Mutating a minibinder against RedD

The target is RedD from Stigmatella, possibly just one domain of it: MLKECNVLLVDSEDAELGATGTMLSGHFQLRLANSGETALGLLEKQSFDVLCTNLKLPRRNGLQLLRLASGFHPQIASVLIADNREYWECCAPQERQGTFSLLFKPFTPDELISTIWRAMAMVNLKRALANNSQSREKPRRLEQLPPTPSDLVTP

The starting binder is: PSPRAARRARYADAAAEAEAQRPPIDRSARRLERLIAGLPSGEQREFYRSVLEELKEGDLVDLRIFVKNVLN

A model of the two together, with the target as the first chain:
């Protein structure tokens, strides 16, 4: 259950990345990235359930990283770790309106783990509500499944 | 106060204080409660109701972020 949850943790400060990674060790399937660029590369190559990033990153900050990741992976849960002053002083109000869970420093391991659970709950609840409100799932007839490119070549 | 509320109070500034003082999202939270009550599984309903109740007991910023993002 938890150990099958794939978390990508991003922080450009190696000491902080290591410390936060230790807090999560044993709770999740964890990958570490020390830059936004490395994180984007991993997101292209692997599936992740949660992207957890520090706000302060060189070139593209953590909010920008979360926005890009959400565009390519709409089901990914997003967690932003930030210094309180940096978050309120450096981010424009419209940047703060994204879909993410927020965790201010300093935090305990339990607070971090709970924040990740809350982020997953948010995405899962949003999905459950969308399925319930849009339409009931209808039986799918095999003859009406969309063909793949190989299916277009009928013997 | 919850550990999250105490942490925010230690680092409060004008922008963070203004965000925390925004009017409660009672209507949106009640709408989310109604939507959760309509989910087909009793286990889902109980789980998400408990998540929302825990958020209500914590920091208003966390509650508002959760409710707004789920309803958007």
């Amino acid at each position: 259950m938890l150990k099958e949850c794939n978390v990508l943790l991003v922080d450009s400060e190696d000491a902080e990345l290591g410390a936060t990674g230790t807090m999560l060790s044993g709770h999740f399937q964890l990958r570490l990235a020390n830059s936004g660029e490395t994180a984007l590369g991993l997101l292209e190559k692997q599936s992740f359930d949660v992207l957890c990033t520090n706000l302060k990153l060189p070139r593209r900050n953590g909010l920008q990283l979360l926005r890009l990741a959400s565009g390519f992976h709409p089901q990914i849960a997003s967690v932003l770790i930030a210094d309180n002053r940096e978050y309120w002083e450096c981010c424009a109000p419209q940047e703060r309106q994204g879909t993410f869970s927020l965790l201010f420093k300093p935090f305990t391991p339990d607070e971090l783990i709970s924040t990740i659970w809350r982020a997953m709950a948010m995405v899962n609840l949003k999905r459950a509500l969308a399925n319930n409100s849009q339409s009931r799932e209808k039986p799918r007839r095999l003859e009406q499944l969309p063909p793949t490119p190989s299916d277009l070549v009928t013997p | 106060p919850s550990p999250r509320a105490a942490r925010r109070a230690r680092y409060a500034d004008a922008a963070a204080e203004a965000e925390a003082q925004r009017p409660p999202i009672d209507r949106s939270a009640r709408r989310l409660e109604r939507l959760i009550a309509g989910l087909p599984s009793g286990e889902q309903r109980e789980f998400y109701r408990s998540v929302l109740e825990e958020l209500k007991e914590g920091d208003l910023v966390d509650l508002r972020i959760f409710v707004k993002n789920v309803l958007n």

All structures and binding outcomes here are computational predictions, and none has been measured.

Variant D13E/Y48F/R64F is predicted to be strongly affinity-lowering. In the starting binder, D13 in helix 1 rests against the target's W88, Y48 in helix 2 lies on its A121, N124 and L125, and R64 in helix 3 has no consistent partner. The variant cannot be placed reliably on the target, so no single mutation can be blamed. The starting design remains the running best.

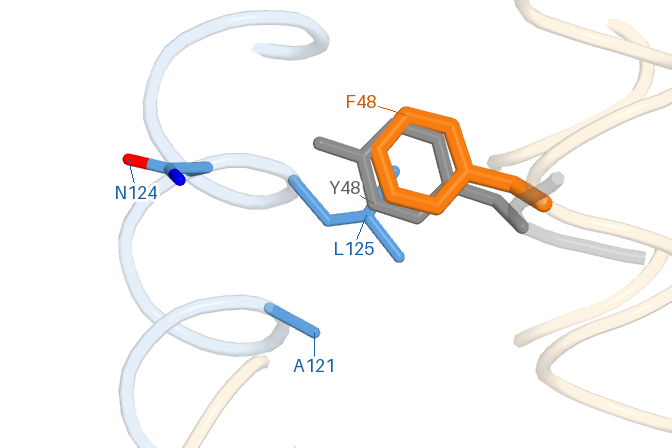
Y48F overlaid on the earlier pose near A121, N124 and L125, with the old side chain gray, the new one orange and target residues blue. These views use one predicted model apiece and draw its polar contacts as dashes; a bond that most other predictions lack is treated as absent in the text.

When Y11V/F66W is introduced, the modelled complex is about as tight as before, and neither mutation is kept. Position 11 has no lasting contact either way. In helix 3, W66 keeps the phenylalanine's contacts with target R118, A121, M122 and L125 and adds a hydrogen bond to the R118 backbone. The binder shifts, but a larger aromatic ring seems to fit.

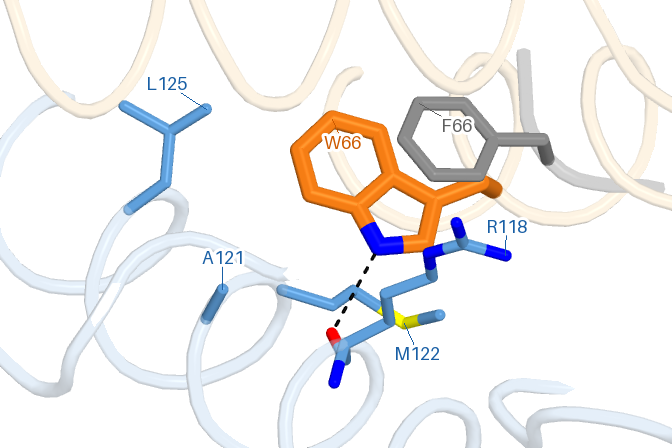
F66W beside target R118, A121, M122 and L125.

The F47A/F66M variant is expected to bind far less avidly than the running best and is dropped. F47 in helix 2 only grazes target A121, whereas F66 is well engaged. No reliable complex emerges. Flexible methionine may fill the space at 66 less well than a ring, or losing F47 may disturb the binder's own packing.

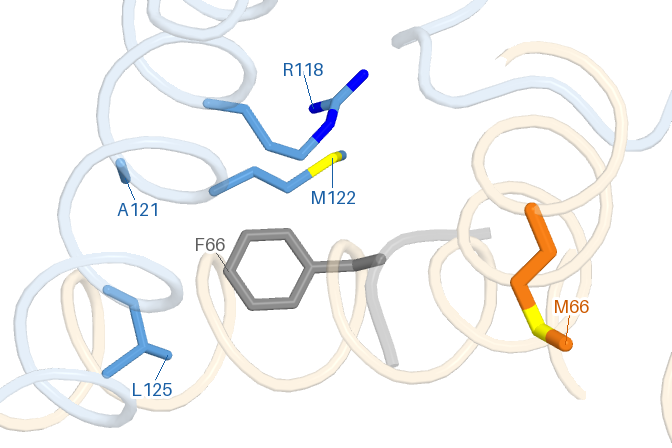
F66M overlaid on the earlier pose near target R118, A121, M122 and L125.

Variant R10Y/P40E is predicted to be affinity-preserving and is not carried forward. Neither arginine nor tyrosine at 10 holds a target contact, and loop position 40 just brushes target N132 before and after. The pose moves, but both sites look peripheral in these models.

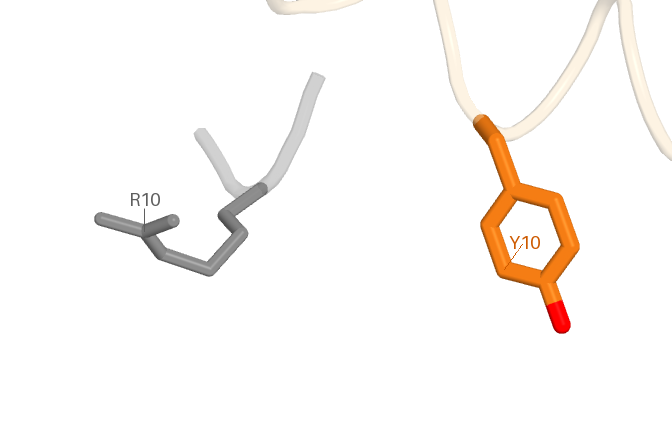
R10Y with the old binder overlaid on the new pose and no target residue close enough to draw.

When L32N/L39F is introduced, the predicted complex is much weaker, with no dependable pose, so the running best stands. The binder's L32 in helix 1 normally meets target L125, and its loop residue L39 covers A128, L129 and N132. Asparagine would put a polar amide against a leucine, and phenylalanine may be too bulky for the loop site.

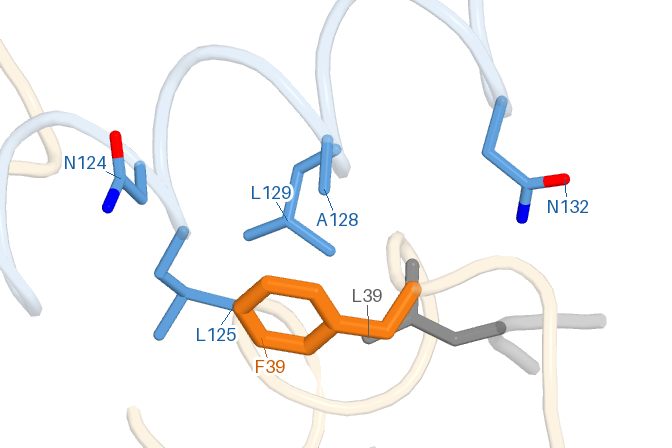
L39F overlaid on the earlier pose near target A128, L129 and N132.

The P40R/Q44E/Y48R variant is expected to bind far less avidly than the running best and is discarded. P40 and Q44 only skim target N132 and A128, respectively. With no trustworthy pose to inspect, my suspect is Y48R, which replaces a ring lying on target A121 and L125 with a charge that is costly to bury.

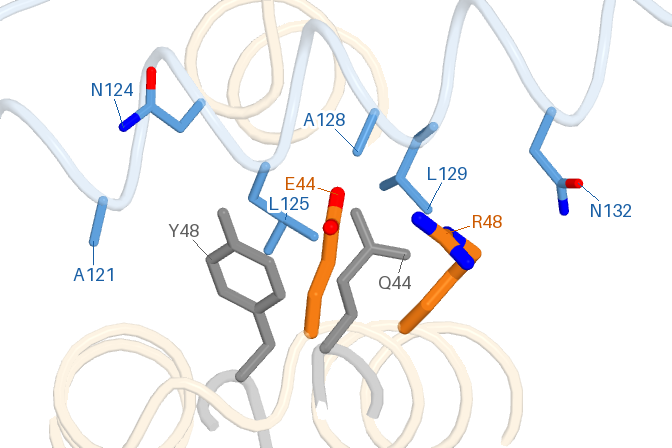
Y48R and Q44E overlaid on the earlier pose near target A121, N124, L125 and A128.

Variant R8K/V70T is computed to be strongly affinity-lowering and is also set aside. R8 has no regular partner, while V70 in helix 3 sits against target M122, L125 and K126. The variant has no reliable pose. Threonine is close to valine in shape, so a hydroxyl in this greasy spot is a plausible cause.

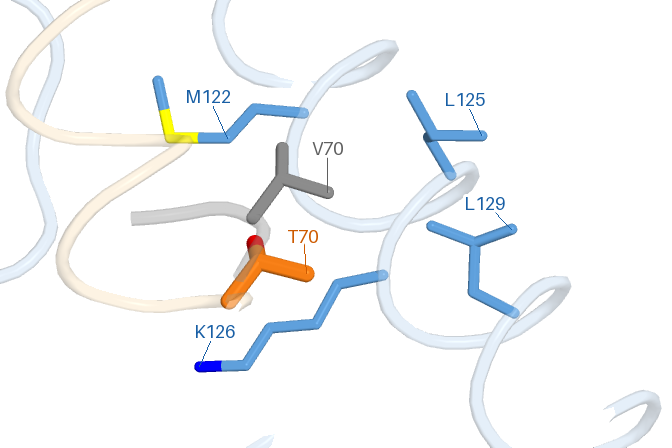
V70T overlaid on the earlier pose near target M122, L125 and K126.

When Y48F/D59L is introduced, the modelled complex is much tighter, and this becomes the running best. F48 stays on target N124 and L125 but leaves A121, and loop position 59 has no steady contact before or after. The binder shifts so that its R10 hydrogen-bonds with target N84 and P106 through backbone groups and leans on P106. Both mutations remove polar groups, but the gain may come from the repositioning, and neither can take sole credit.

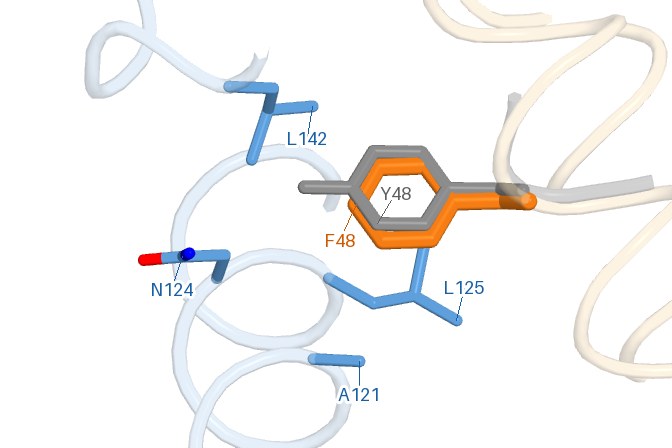
Y48F near target A121, N124 and L125, with the old binder overlaid on the new pose.

The F47Y/D62E/V67L variant is predicted to bind far less avidly than the running best and is dropped. In the running best, F47 rests on target W117, D62 in helix 3 forms a salt bridge with R118, and V67 has no stable target contact. Each change adds a little bulk, which could upset a close fit, but there is no credible pose to check.

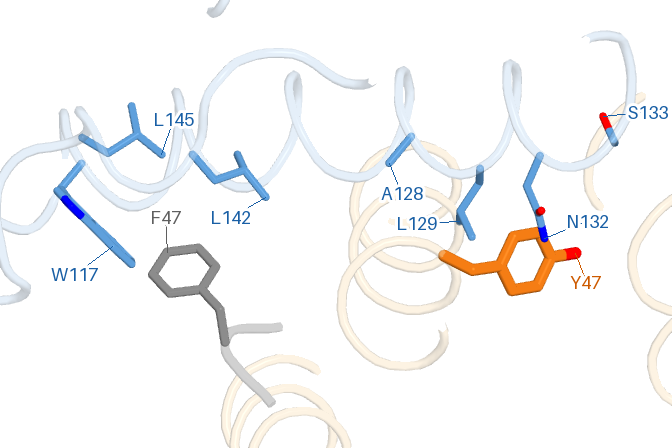
F47Y overlaid on the earlier pose, with target W117, A128 and L129 among the residues drawn.

Variant D13N/V51G is predicted to be strongly affinity-lowering and is not kept. The binder's D13 and V51 lie against target W88 and W117, respectively, and the variant finds no convincing placement. Glycine removes the side chain at 51 and tends to destabilize helices, so I suspect it more than the asparagine.

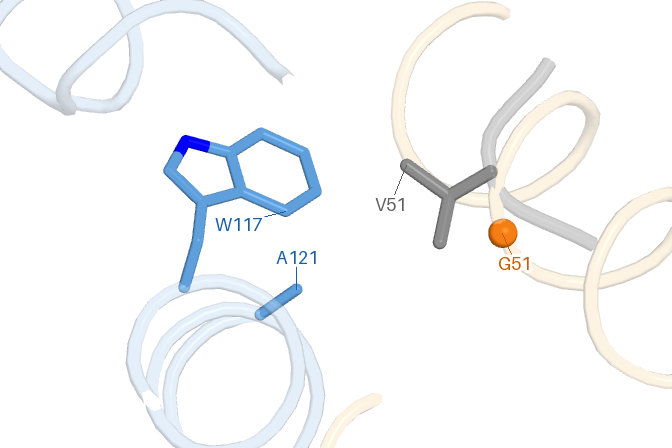
V51G overlaid on the earlier pose near target W117 and A121.

When P40E/F48W/E54Q is introduced, the computed complex is much weaker and its pose uncertain, so nothing is retained. P40E was tolerated in an earlier background, and E54 has no persistent target contact. That points toward F48W, whose larger ring may not fit against target N124 and L125.

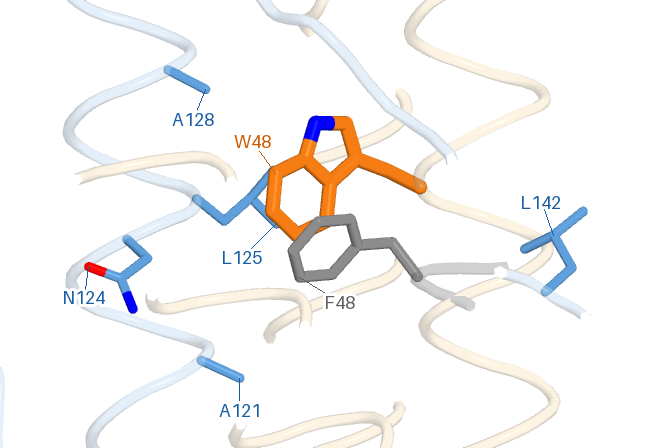
F48W near target A121, N124, L125 and A128.

The D13E/A15D/P24E variant is predicted to bind more avidly than the running best and takes its place. The longer E13 still lies on target W88 and now hydrogen-bonds to it, while helix 1 positions 15 and 24 stay out of contact. Elsewhere, binder E17 reaches target R96, Q21 hydrogen-bonds to Q97, and N69 gains a backbone hydrogen bond with K126, although K68 loses its bond to the Q97 backbone.

The extra reach of E13 may help, as may removing a proline from the helix. Since D13E and Y48F have both now appeared in improved designs, R64F becomes the likeliest culprit in the first variant, though the backgrounds differ.

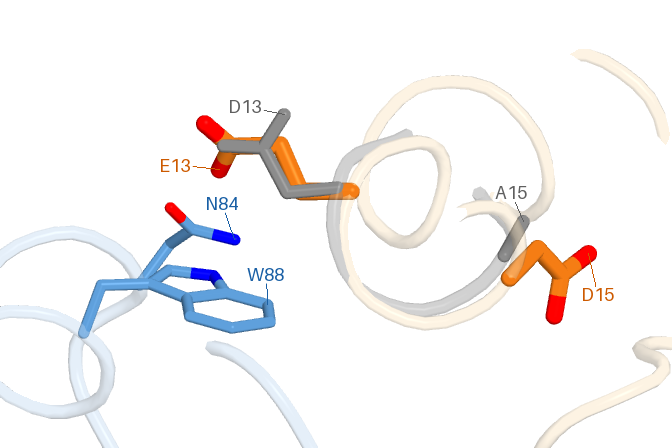
D13E and A15D with target N84 and W88.

Variant F48Y/N69Q is predicted to be affinity-preserving and is not adopted. Y48 keeps target A121 and L125 but loses N124. In helix 3, Q69 stays on T99 and M122, trading the backbone hydrogen bond with K126 for a bond to T99. Binder F47 picks up target P146, while the E17 contact with R96 and the L39 contact with N132 disappear. Tyrosine is tolerated here, which cautions against crediting the earlier gain to Y48F alone.

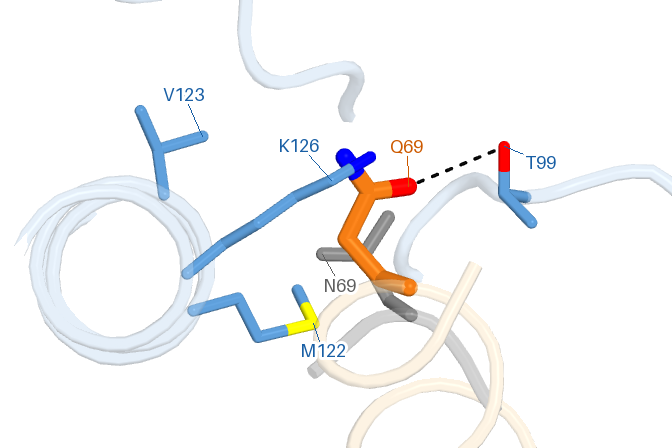
N69Q near target T99, M122 and K126.

When A14R/L39A/N72S is introduced, the predicted complex is much weaker, and the variant is discarded. A14 in helix 1 had only light contact with the target, whereas R14 hydrogen-bonds to Y87 and the R96 backbone and lies on L102. S72 bonds to target K126, and binder R7 and R10 gain contacts, though N69 leaves T99. But A39 gives up target A128 and L129 and only grazes N132. The new polar contacts apparently cannot make up for the lost packing.

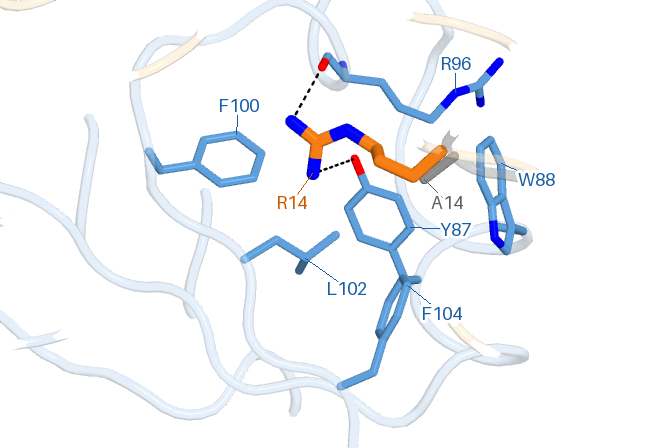
A14R near target Y87, W88, R96 and L102.

The Q21F/L55T/D62E variant is expected to bind far less avidly than the running best and is dropped. The binder adopts a different pose. Position 21 trades its hydrogen bond to target Q97 for contact with L142, position 55 in helix 2 spreads from R118 onto A121, M122 and L125, and the salt bridge from 62 moves from R118 to K126. The original polar pairings may help fix the binder's orientation.

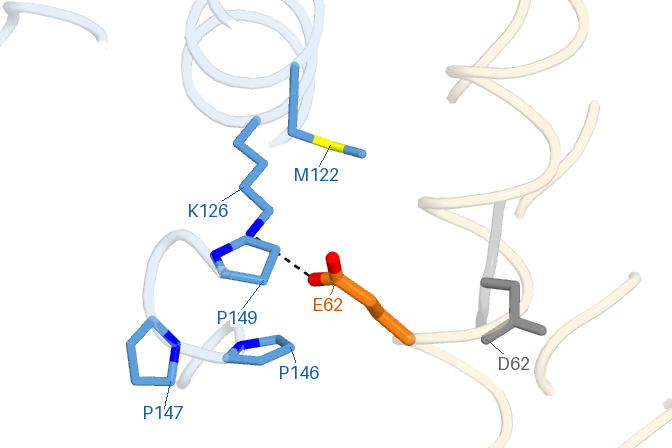
D62E near target M122 and K126, with the old binder overlaid on the new pose.

Variant Y11F/E13R/L32I is computed to be affinity-preserving, so the running best stays. Binder Y11 by now lies on the target strand at L102 and F104 and hydrogen-bonds to the F104 backbone. F11 loses that bond but adds contact with L103. R13 stays on W88 without a hydrogen bond, I32 loosens its hold on L125, and binder A14 settles against W88. Packing may therefore matter more than hydrogen bonding at 11 and 13.

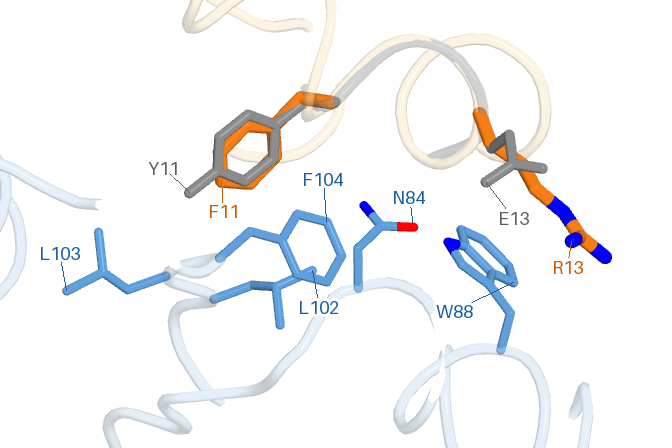
Y11F and E13R near target W88, L102, L103 and F104.

When R10I/I36A/I65M is introduced, the modelled complex is much weaker, lacks a reliable pose and is set aside. Isoleucine cannot reproduce the salt bridge from binder R10 to target E111 or its side-chain bond to the P106 backbone. Alanine at 36 shortens a helix 1 side chain that meets target L125, and methionine reshapes the helix 3 contact from I65 to F100, S101 and M122. Any of these could contribute.

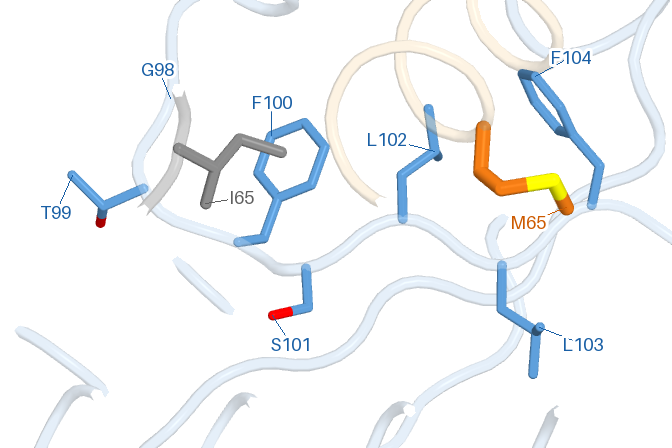
I65M overlaid on the earlier pose near target T99, F100 and S101.

The A14Q/L39V/F47K variant is predicted to bind less avidly than the running best and is not kept. Q14 makes fuller contact with target W88, L102 and F104, and position 47 has no steady partner either way. V39 retains only a slight touch on L129. Binder R7 gains target E111, but E17 loses W88 and R96, and R64 loses its hydrogen bond to the R96 backbone. Shortening L39 may again be costly, though enlarging position 14 accompanies it both times.

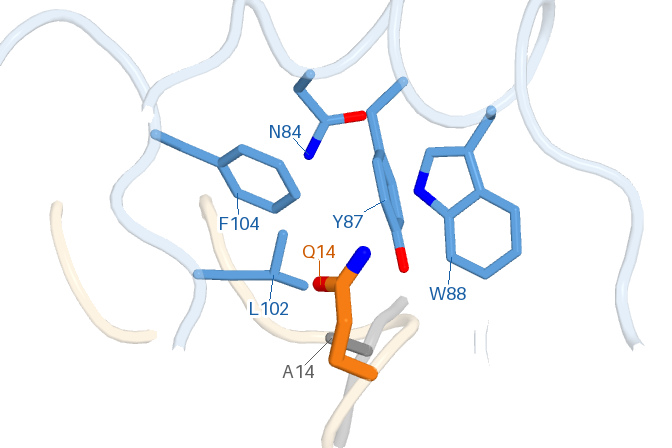
A14Q near target W88, L102 and F104.

Variant I36L/V70M is predicted to be affinity-lowering and is dropped. L36 still meets target L125, and M70 keeps M122 and L125 while adding K126. Binder Q44 and I65 gain target L142 and T99, respectively, but L39 slips off N132. The contacts do not clearly explain the loss.

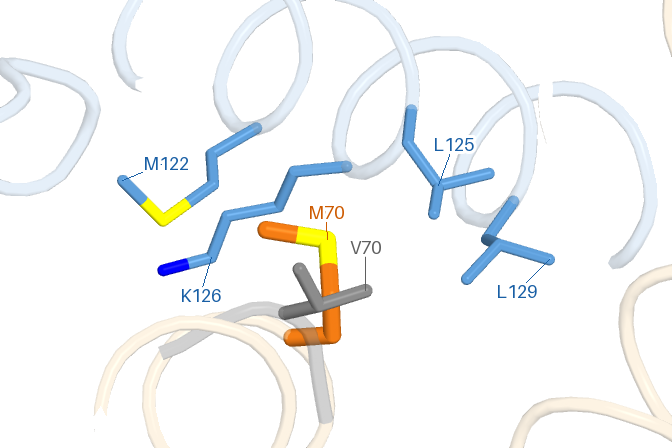
V70M near target M122, L125 and K126.

The best design overall carries D13E/A15D/P24E/Y48F/D59L. It has a confidently modelled interface and is predicted to bind far better than the starting binder. Its sequence is: PSPRAARRARYAEADAEAEAQRPEIDRSARRLERLIAGLPSGEQREFFRSVLEELKEGLLVDLRIFVKNVLN

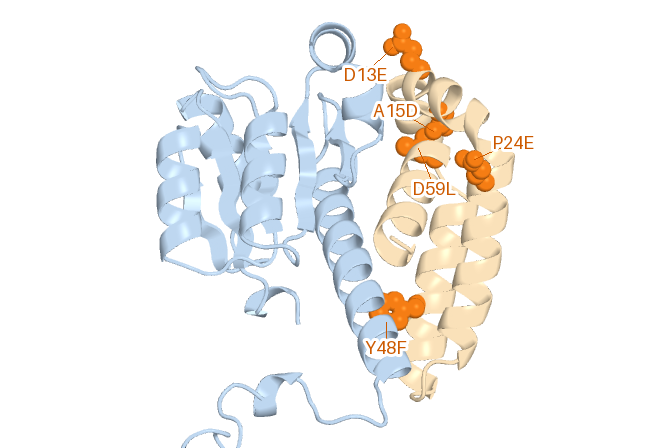
The whole final complex, with the target pale blue, the binder pale orange and side chains that differ from the start as orange spheres.

The predictions favor a binder that covers RedD's helical surface at A121, M122, L125, A128 and L129 with well-fitted hydrophobic side chains. That means leucines at binder positions 32, 35 and 39, isoleucine at 36 and 65, valine at 70, phenylalanine or tyrosine at 48, and phenylalanine or tryptophan at 66. Isoleucine also appears tolerable at 32.

Around that core, they favor an aromatic at binder position 11 against target L102 and F104, and a side chain at 13 that can lie on W88, with glutamate in the best design. Polar pairs complete the interface: binder R10 with target E111 and P106, E17 with R96, Q21 with Q97, D62 with R118, and R64 with the R96 backbone. An amide at 69 sits on target T99 and M122.

The changes to avoid are polar or charged replacements in the hydrophobic core, resizing L39, tryptophan at 48, glycine at 51 and lengthening D62. Extra contacts alone do not ensure better predicted binding. Every variant combines mutations, so these preferences are inferences from the overall pattern.